# Changes to a minibinder against a Synechococcus nucleotidyl transferase domain protein

The target is a polymerase nucleotidyl transferase domain-containing protein from Synechococcus sp.

Target sequence: MQSQVEQIVQQATYWAVSQESILAAALVGSQARGTATAKSDIDLMFLARQPLHFRMSTDWLSKINWGDLYIESWEDKVYGVVWSRHVQLNASNPHRITVELSFGRLSWASITPLDTGTQQVVRDGCRILYDAEGHLSRLVRFVLSQYG

Starting binder sequence: MTPEERREAMLRALPVMKRKLAEIIRRSPGDKQRRDKALNALEMARLLYGKISEGSGEEYLPFFLALARDFENLEAQQ

The two are predicted to dock like this:
């Protein structure tokens, strides 16, 4: 039986694969590095041709199968060239789950040059979920080859 | 304020935000994070202007307000 975290990750991945303009997806942060607690966010990074297109609507959130959870609220944050929608699921009990859906351009994964922010994300934990054109695989290989 | 009045107000405000964001970008060469946030906001302003111009615009109000908050935060850092 999959954990609730893995079910959410799988369903977000299915949704991402269904989007023609999304070319890659990764689990990042504490869930990817194996240090997550019950209160840890689920951090997902998507590479898209036009990432800001997703910022201009919320209807796609309902196309992700959240199972028995419901979307209580969401808030967008901008981290430079990447933006993120922080979705609060089922905030009515102490097991509230936050899913961070981050969107960047394909160039976020460039290795010529490698952005120091991108490098840090990969070093901190990155599990490839979907990689239509090999952008994330090339990135991860490059970053890891530099350190060991 | 009517939906049409809101639409026109958004269409008037977005070019002003774009111009001011361009000034922030030009004056922030050594602050990569501020410059990148301003570039993101500038692109968002361009996209919203196009979308709002094509129709009623009312469905884009929450996204306009989010952009306005981003813009106000960027200006407040001066």
């Amino acid at each position: 039986m999959q954990s609730q975290v893995e079910q959410i990750v799988q369903q977000a991945t299915y949704w991402a694969v269904s989007q023609e303009s999304i070319l890659a997806a990764a689990l990042v942060g504490s869930q990817a590095r194996g240090t997550a607690t019950a209160k840890s966010d689920i951090d997902l990074m998507f590479l898209a041709r036009q990432p800001l297109h997703f910022r201009m609507s919320t209807d796609w959130l309902s196309k992700i199968n959240w199972g028995d959870l419901y979307i209580e609220s969401w808030e967008d944050k901008v981290y430079g060239v990447v933006w993120s929608r922080h979705v609060q699921l089922n905030a009515s009990n102490p097991h509230r789950i936050t899913v961070e859906l981050s969107f960047g351009r394909l160039s976020w994964a460039s290795i010529t040059p490698l952005d120091t922010g991108t490098q840090q994300v990969v070093r901190d934990g990155c599990r490839i979920l979907y990689d239509a054109e090999g952008h994330l695989s090339r990135l991860v290989r490059f970053v890891l080859s530099q350190y060991g | 304020m009517t939906p049409e009045e809101r639409r026109e107000a958004m269409l008037r405000a977005l070019p002003v935000m774009k111009r001011k964001l361009a000034e922030i970008i030009r004056r922030s060469p050594g602050d990569k994070q501020r410059r990148d946030k301003a570039l993101n906001a500038l692109e968002m302003a361009r996209l919203l202007y196009g979308k709002i111009s094509e129709g009623s615009g009312e469905e884009y109000l929450p996204f306009f307000l989010a952009l306005a908050r981003d813009f106000e935060n960027l200006e407040a850092q001066q």

All structures and binding outcomes here are computed predictions for each variant, not measurements.

## L48W and D70Q

Predicted affinity for the variant with L48W and D70Q falls far below that of the starting design. Originally, binder L48 in helix 2 rests against target M56, and binder D70 in helix 3 forms a salt bridge with target R55. The variant has no reliable placement on the target. The added bulk, the lost charge or both could be responsible.

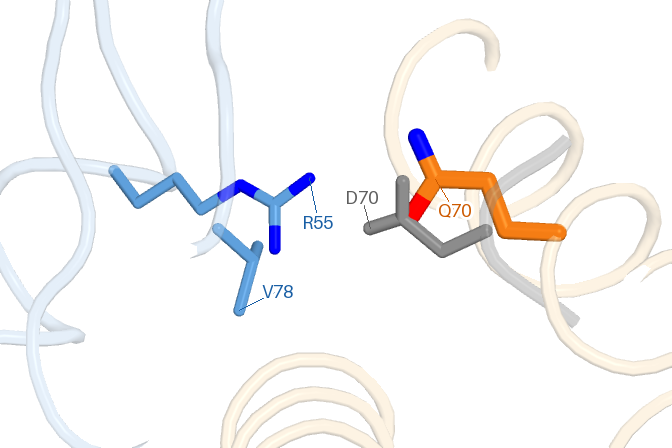
D70Q is overlaid on the earlier pose near target R55 and V78, with the old side chain gray, the new one orange and target residues blue. Dashes in these pictures mark polar contacts in a single prediction; only those that persist from model to model count as bonds in the text.

## N40Y

The N40Y variant is predicted to perform far worse than the starting design. Binder N40 in helix 2 lies against target V78, and with tyrosine there, no dependable complex emerges. The aromatic ring may need more room than this part of the interface offers.

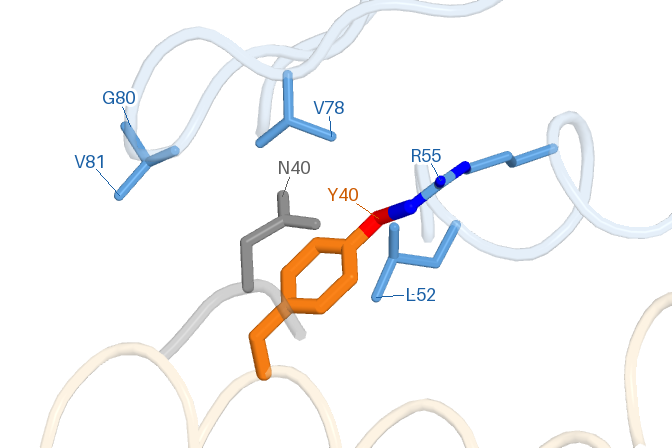
N40Y is shown with target L52, R55, V78, G80 and V81.

## G57A

With G57A in place, the binder is predicted to outbind the starting design by a wide margin. Neither glycine nor alanine at this loop position keeps contact with the target, but the whole binder shifts. Its K32 now meets target S107 and P113 and hydrogen-bonds to the S107 backbone, while binder D36, N40 and M44 give up packing against target G80, V78 and R55, respectively.

Alanine allows fewer backbone conformations than glycine, so it may act indirectly by restraining the loop. G57A is carried forward.

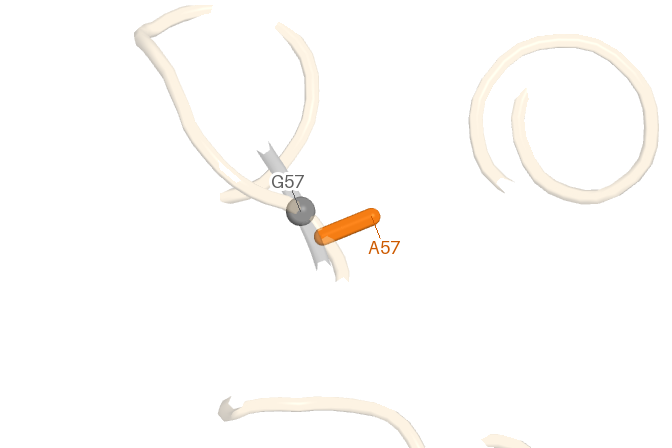
G57A is shown with the old binder overlaid on the new pose and no target residue close enough to draw.

## D36W

The D36W variant is expected to engage the target far less strongly than the best design so far. Binder D36 in helix 2 sits against target V81 and hydrogen-bonds to target S107. Tryptophan leaves the binding arrangement uncertain, plausibly because it is much larger and lacks aspartate's hydrogen-bond acceptors.

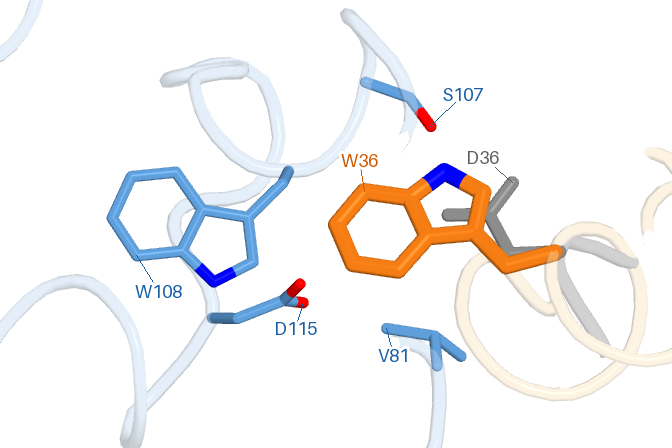
D36W is overlaid on the earlier pose beside target V81, S107, W108 and D115.

## K37V

Predicted affinity for the K37V variant drops sharply. Binder K37 in helix 2 only grazes target V81, whereas valine settles against target V78. The binder shifts, recovering the packing given up with G57A but losing the contacts between its K32 and target S107 and P113. A new hydrophobic contact can thus accompany a poorer overall fit.

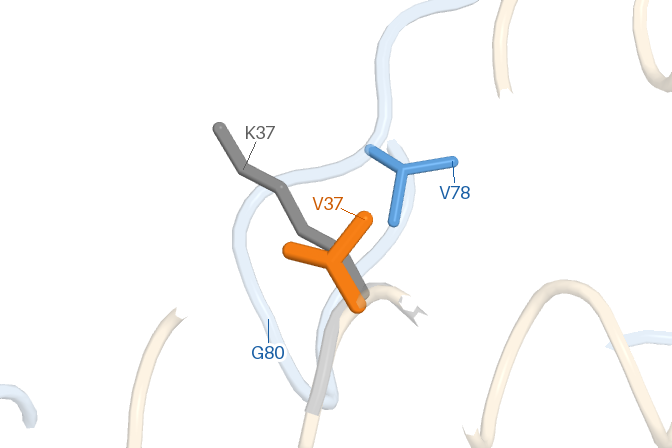
K37V is shown near target V78 and G80, with the old binder overlaid on the new pose.

## K37A

In the prediction, the K37A variant performs far worse than the best design so far. Alanine trades lysine's light touch on target V81 for faint contacts with target V78 and G80. Again the binder shifts, and its K32 leaves target S107 and P113. Two short, neutral replacements behave alike, suggesting that lysine's length or charge helps position helix 2.

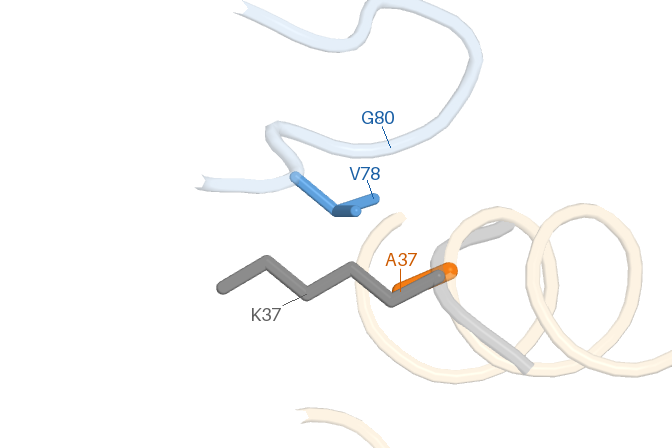
K37A is shown near target V78 and G80, with the old binder overlaid on the new pose.

## E43S

With E43S, the modelled binder falls far short of the best design so far. Binder E43 in helix 2 nestles against target Q50 and L52, hydrogen-bonds to the backbone of target L52 and H53, and forms a salt bridge with target R105. Serine, short and uncharged, probably cannot link these partners, and the variant finds no convincing docking position.

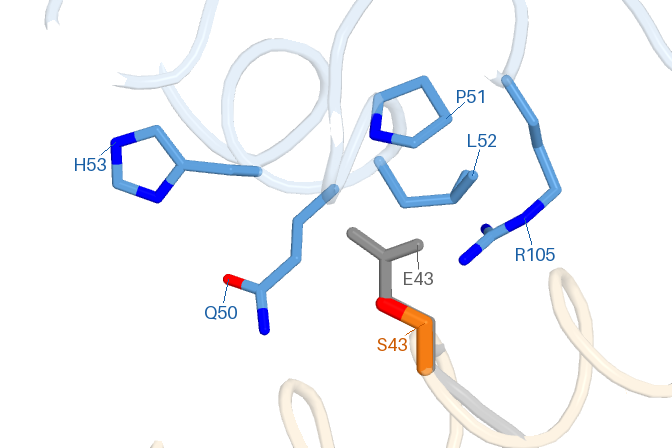
E43S is overlaid on the earlier pose beside target Q50, P51, L52, H53 and R105.

## L39E

The L39E variant is predicted to engage the target much more weakly than the best design so far. Binder L39 in helix 2 leans on target R105. Glutamate might seem a natural partner for arginine, yet no reliable complex results. Another negative charge may be poorly tolerated between binder D36 and E43.

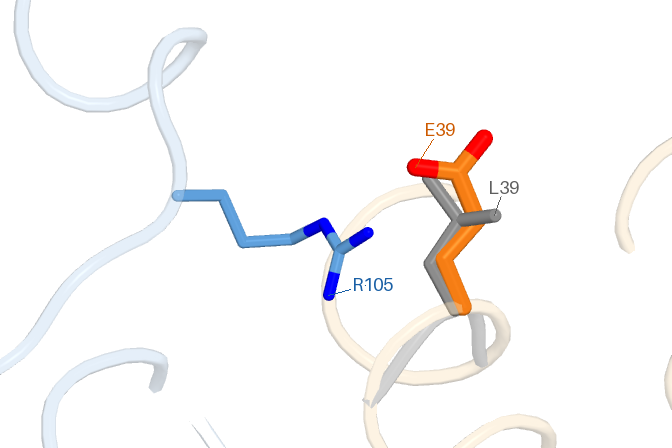
L39E is overlaid on the earlier pose beside target R105.

## E43M

Computed affinity for the E43M variant goes down steeply, and the binder's placement becomes uncertain. Methionine has roughly glutamate's reach but cannot reproduce its salt bridge to target R105 or its hydrogen bonds to the target backbone. Together with E43S, this suggests that the site needs the carboxylate itself.

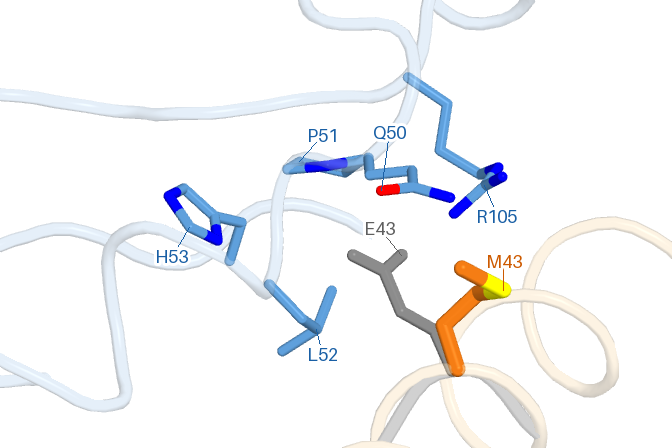
E43M is overlaid on the earlier pose beside target Q50, P51, L52, H53 and R105.

## L39Y

The L39Y variant is expected to perform far worse than the best design so far. Tyrosine loses leucine's contact with target R105 and finds no lasting replacement. The binder shifts much as it does with K37V, parting its K32 from target S107 and P113. The preferred arrangement may have no room for a large ring here.

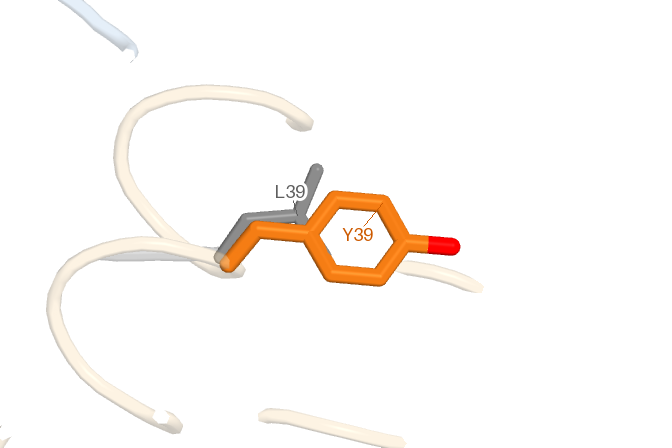
L39Y is shown with the old binder overlaid on the new pose and no target residue close enough to draw.

## F63Y

With F63Y in place, the binder is predicted to trail the best design so far by a large margin. Binder F63 in helix 3 makes a hydrophobic contact with target M56, while the variant has no well-defined bound position. Tyrosine adds only a hydroxyl, which may be crowded or buried without a hydrogen-bond partner.

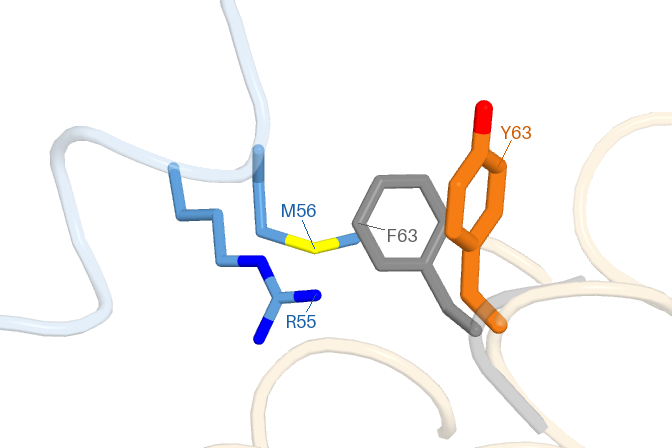
F63Y is overlaid on the earlier pose beside target R55 and M56.

## A66E

The A66E variant is predicted to engage the target more strongly than the best design so far. Binder A66 in helix 3 has no consistent target contact, but glutamate reaches target R55 and forms a salt bridge. The gain probably comes from adding this charge pair while preserving the other contacts. A66E is carried forward alongside G57A.

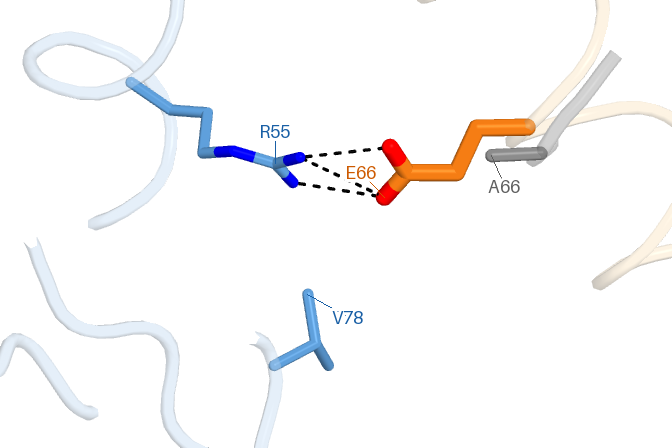
A66E is shown with target R55 and V78.

## N40D

Predicted affinity for the N40D variant falls greatly. In the best design so far, binder N40 hydrogen-bonds to the backbone of target V81, and both touches and hydrogen-bonds to target R105. Aspartate instead forms a salt bridge with R105 and contacts target L52. Elsewhere, binder K37 gains packing with target V81, and binder K32 loses packing with target D115.

Asparagine's amide can both donate and accept hydrogen bonds, whereas a carboxylate only accepts. The new salt bridge apparently cannot make up for the lost backbone bond.

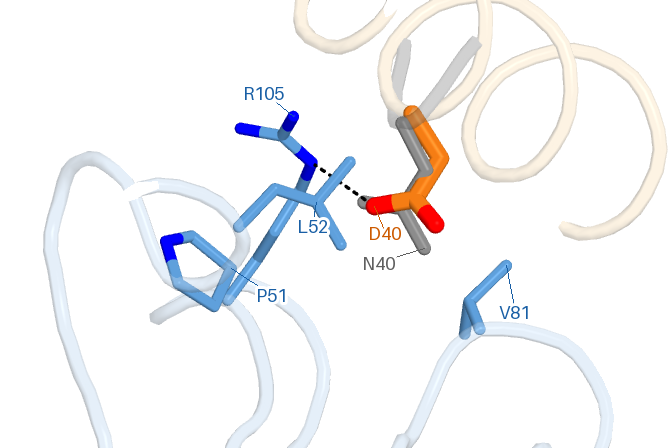
N40D is shown with target P51, L52, V81 and R105.

## I25V

As modelled, the I25V variant performs about on par with the best design so far. Neither side chain at this helix 1 position maintains a target contact, which may be why trimming one carbon matters little. The change is not kept.

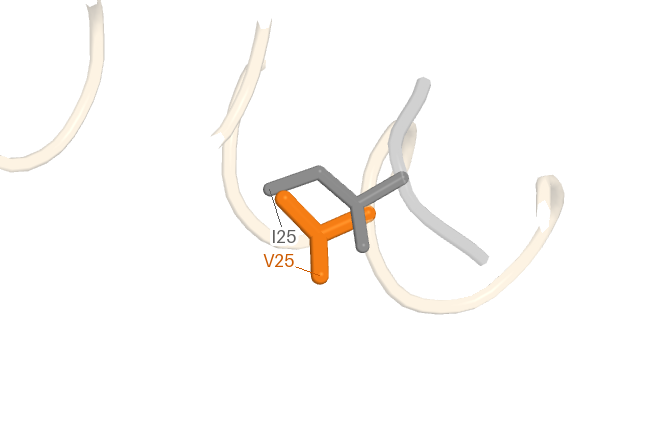
I25V is shown with no target residue close enough to draw.

## L47M and L48F

With L47M and L48F, the binder is expected to greatly underperform the best design so far. Both helix 2 leucines contact target M56, and binder L47 also meets target L52. The replacements keep those partners, and methionine adds target H53.

Other contacts rearrange: binder K32 gains a hydrogen bond to the backbone of target P113, for example, while binder M44 loses target M56 and binder N40 no longer presses against target R105. The new side chains may disturb the fit around M56, but their effects cannot be separated.

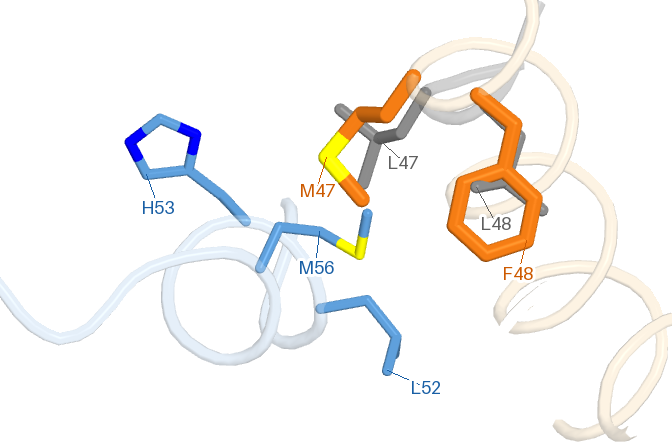
L47M and L48F are shown with target L52, H53 and M56.

## Y60V

The Y60V variant is predicted to engage the target about as strongly as the best design so far. Binder Y60 in helix 3 lies against target M56, which valine only brushes, and binder N40 loses its packing with target R105. The ring therefore seems dispensable, though the change is not kept.

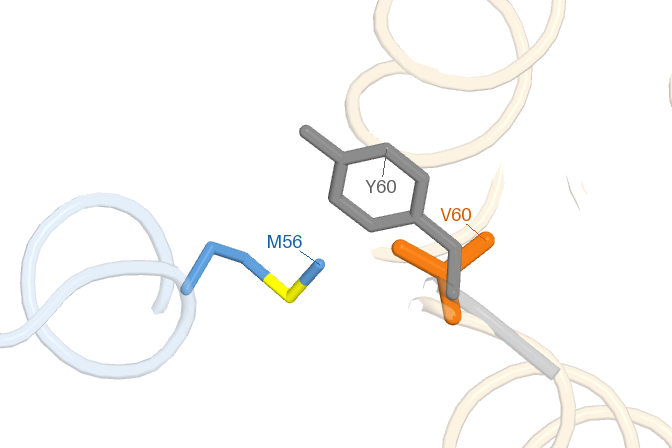
Y60V is shown with target M56.

## E8K and L39A

Predicted affinity for the variant with E8K and L39A goes up. Binder position 8 in helix 1 has no stable target contact before or after, and alanine at 39 retains leucine's contact with target R105. Binder K37 and N40 both gain packing against target V81, while binder K32 loses packing against target D115.

The smaller alanine may let helix 2 settle better, or the charge reversal may act from a distance, but neither is tested alone. Both changes are carried forward.

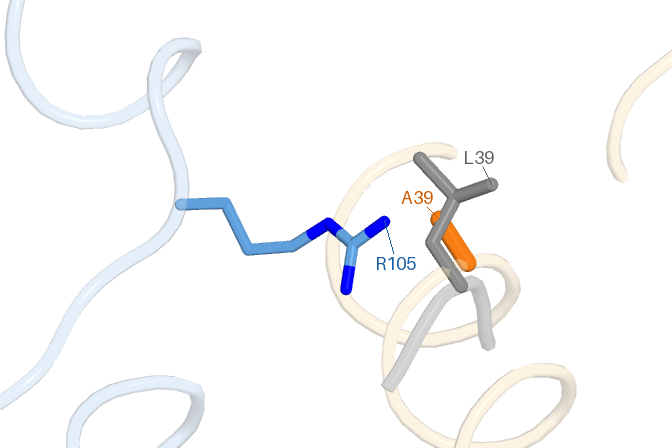
L39A is shown with target R105.

## E43K and E66A

The variant with E43K and E66A is computed to perform far worse than the best design so far. Binder E43 and E66 pair with target R105 and R55, respectively. The changes remove both acids and introduce a positive charge that could repel R105. No trustworthy complex emerges, and each change may contribute.

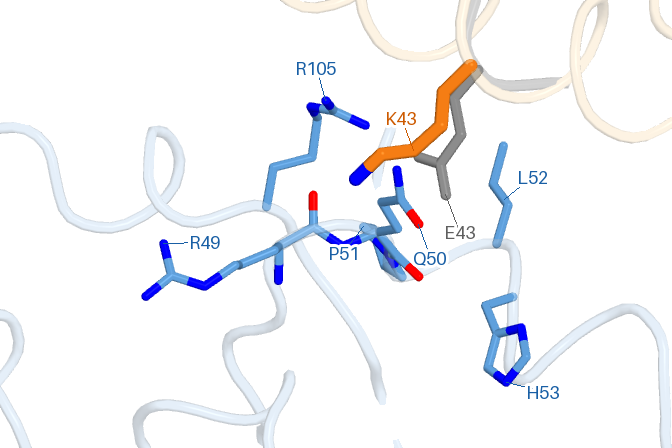
E43K is overlaid on the earlier pose beside target R49 through H53 and R105.

## K37F and E43Y

With K37F and E43Y in place, the binder is predicted to lag far behind the best design so far. Aromatic rings replace the lysine lying against target V81 and the glutamate linking target R105 to the backbone of target L52. The binder cannot be placed reliably. This fits the earlier sensitivity of both positions, without showing which matters more here.

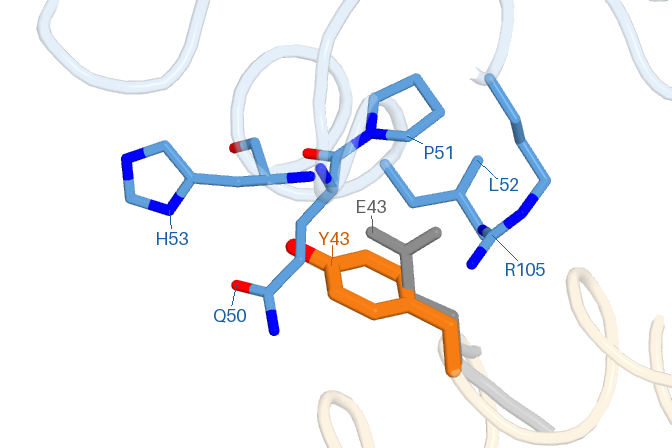
E43Y is overlaid on the earlier pose beside target Q50, P51, L52, H53 and R105.

## The resulting design

The best design overall carries E8K, L39A, G57A and A66E. It is predicted to bind far better than the starting design, with a confidently modelled interface.

Final binder sequence: MTPEERRKAMLRALPVMKRKLAEIIRRSPGDKQRRDKAANALEMARLLYGKISEGSAEEYLPFFLELARDFENLEAQQ

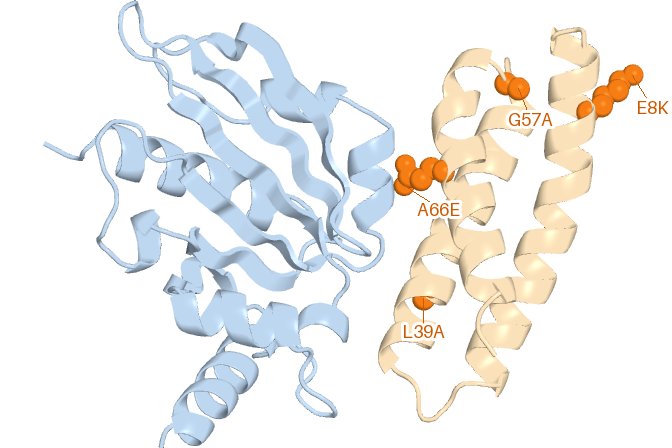
The whole final complex shows the target in pale blue, the binder in pale orange and the side chains that differ from the start as orange spheres.

## What this target wants from a binder

The predictions favor a precise set of polar side chains along binder helix 2. Glutamate at 43 joins target R105 to the backbone of target L52. Lysine at 32, never itself varied, reaches target S107, S110, P113 and D115. Aspartate at 36 hydrogen-bonds to target S107, while lysine at 37 and asparagine at 40 rest against target V81. Position 39 suits an aliphatic side chain beside target R105.

Nearby, binder M44, L47 and F63 supply hydrophobic cover for target L52 and M56, and glutamate at binder position 66 complements target R55. Away from the interface, alanine is favored over glycine at binder loop position 57.

On the binder, the predictions argue against large aromatic rings at 36, 39 and 40, extra acids at 39 and 40, short nonpolar residues at 37, tyrosine at 63, the combination of L47M and L48F, and the loss of glutamate at 43. An added contact appears most useful when it leaves the existing hydrogen bonds and the seating of helix 2 intact.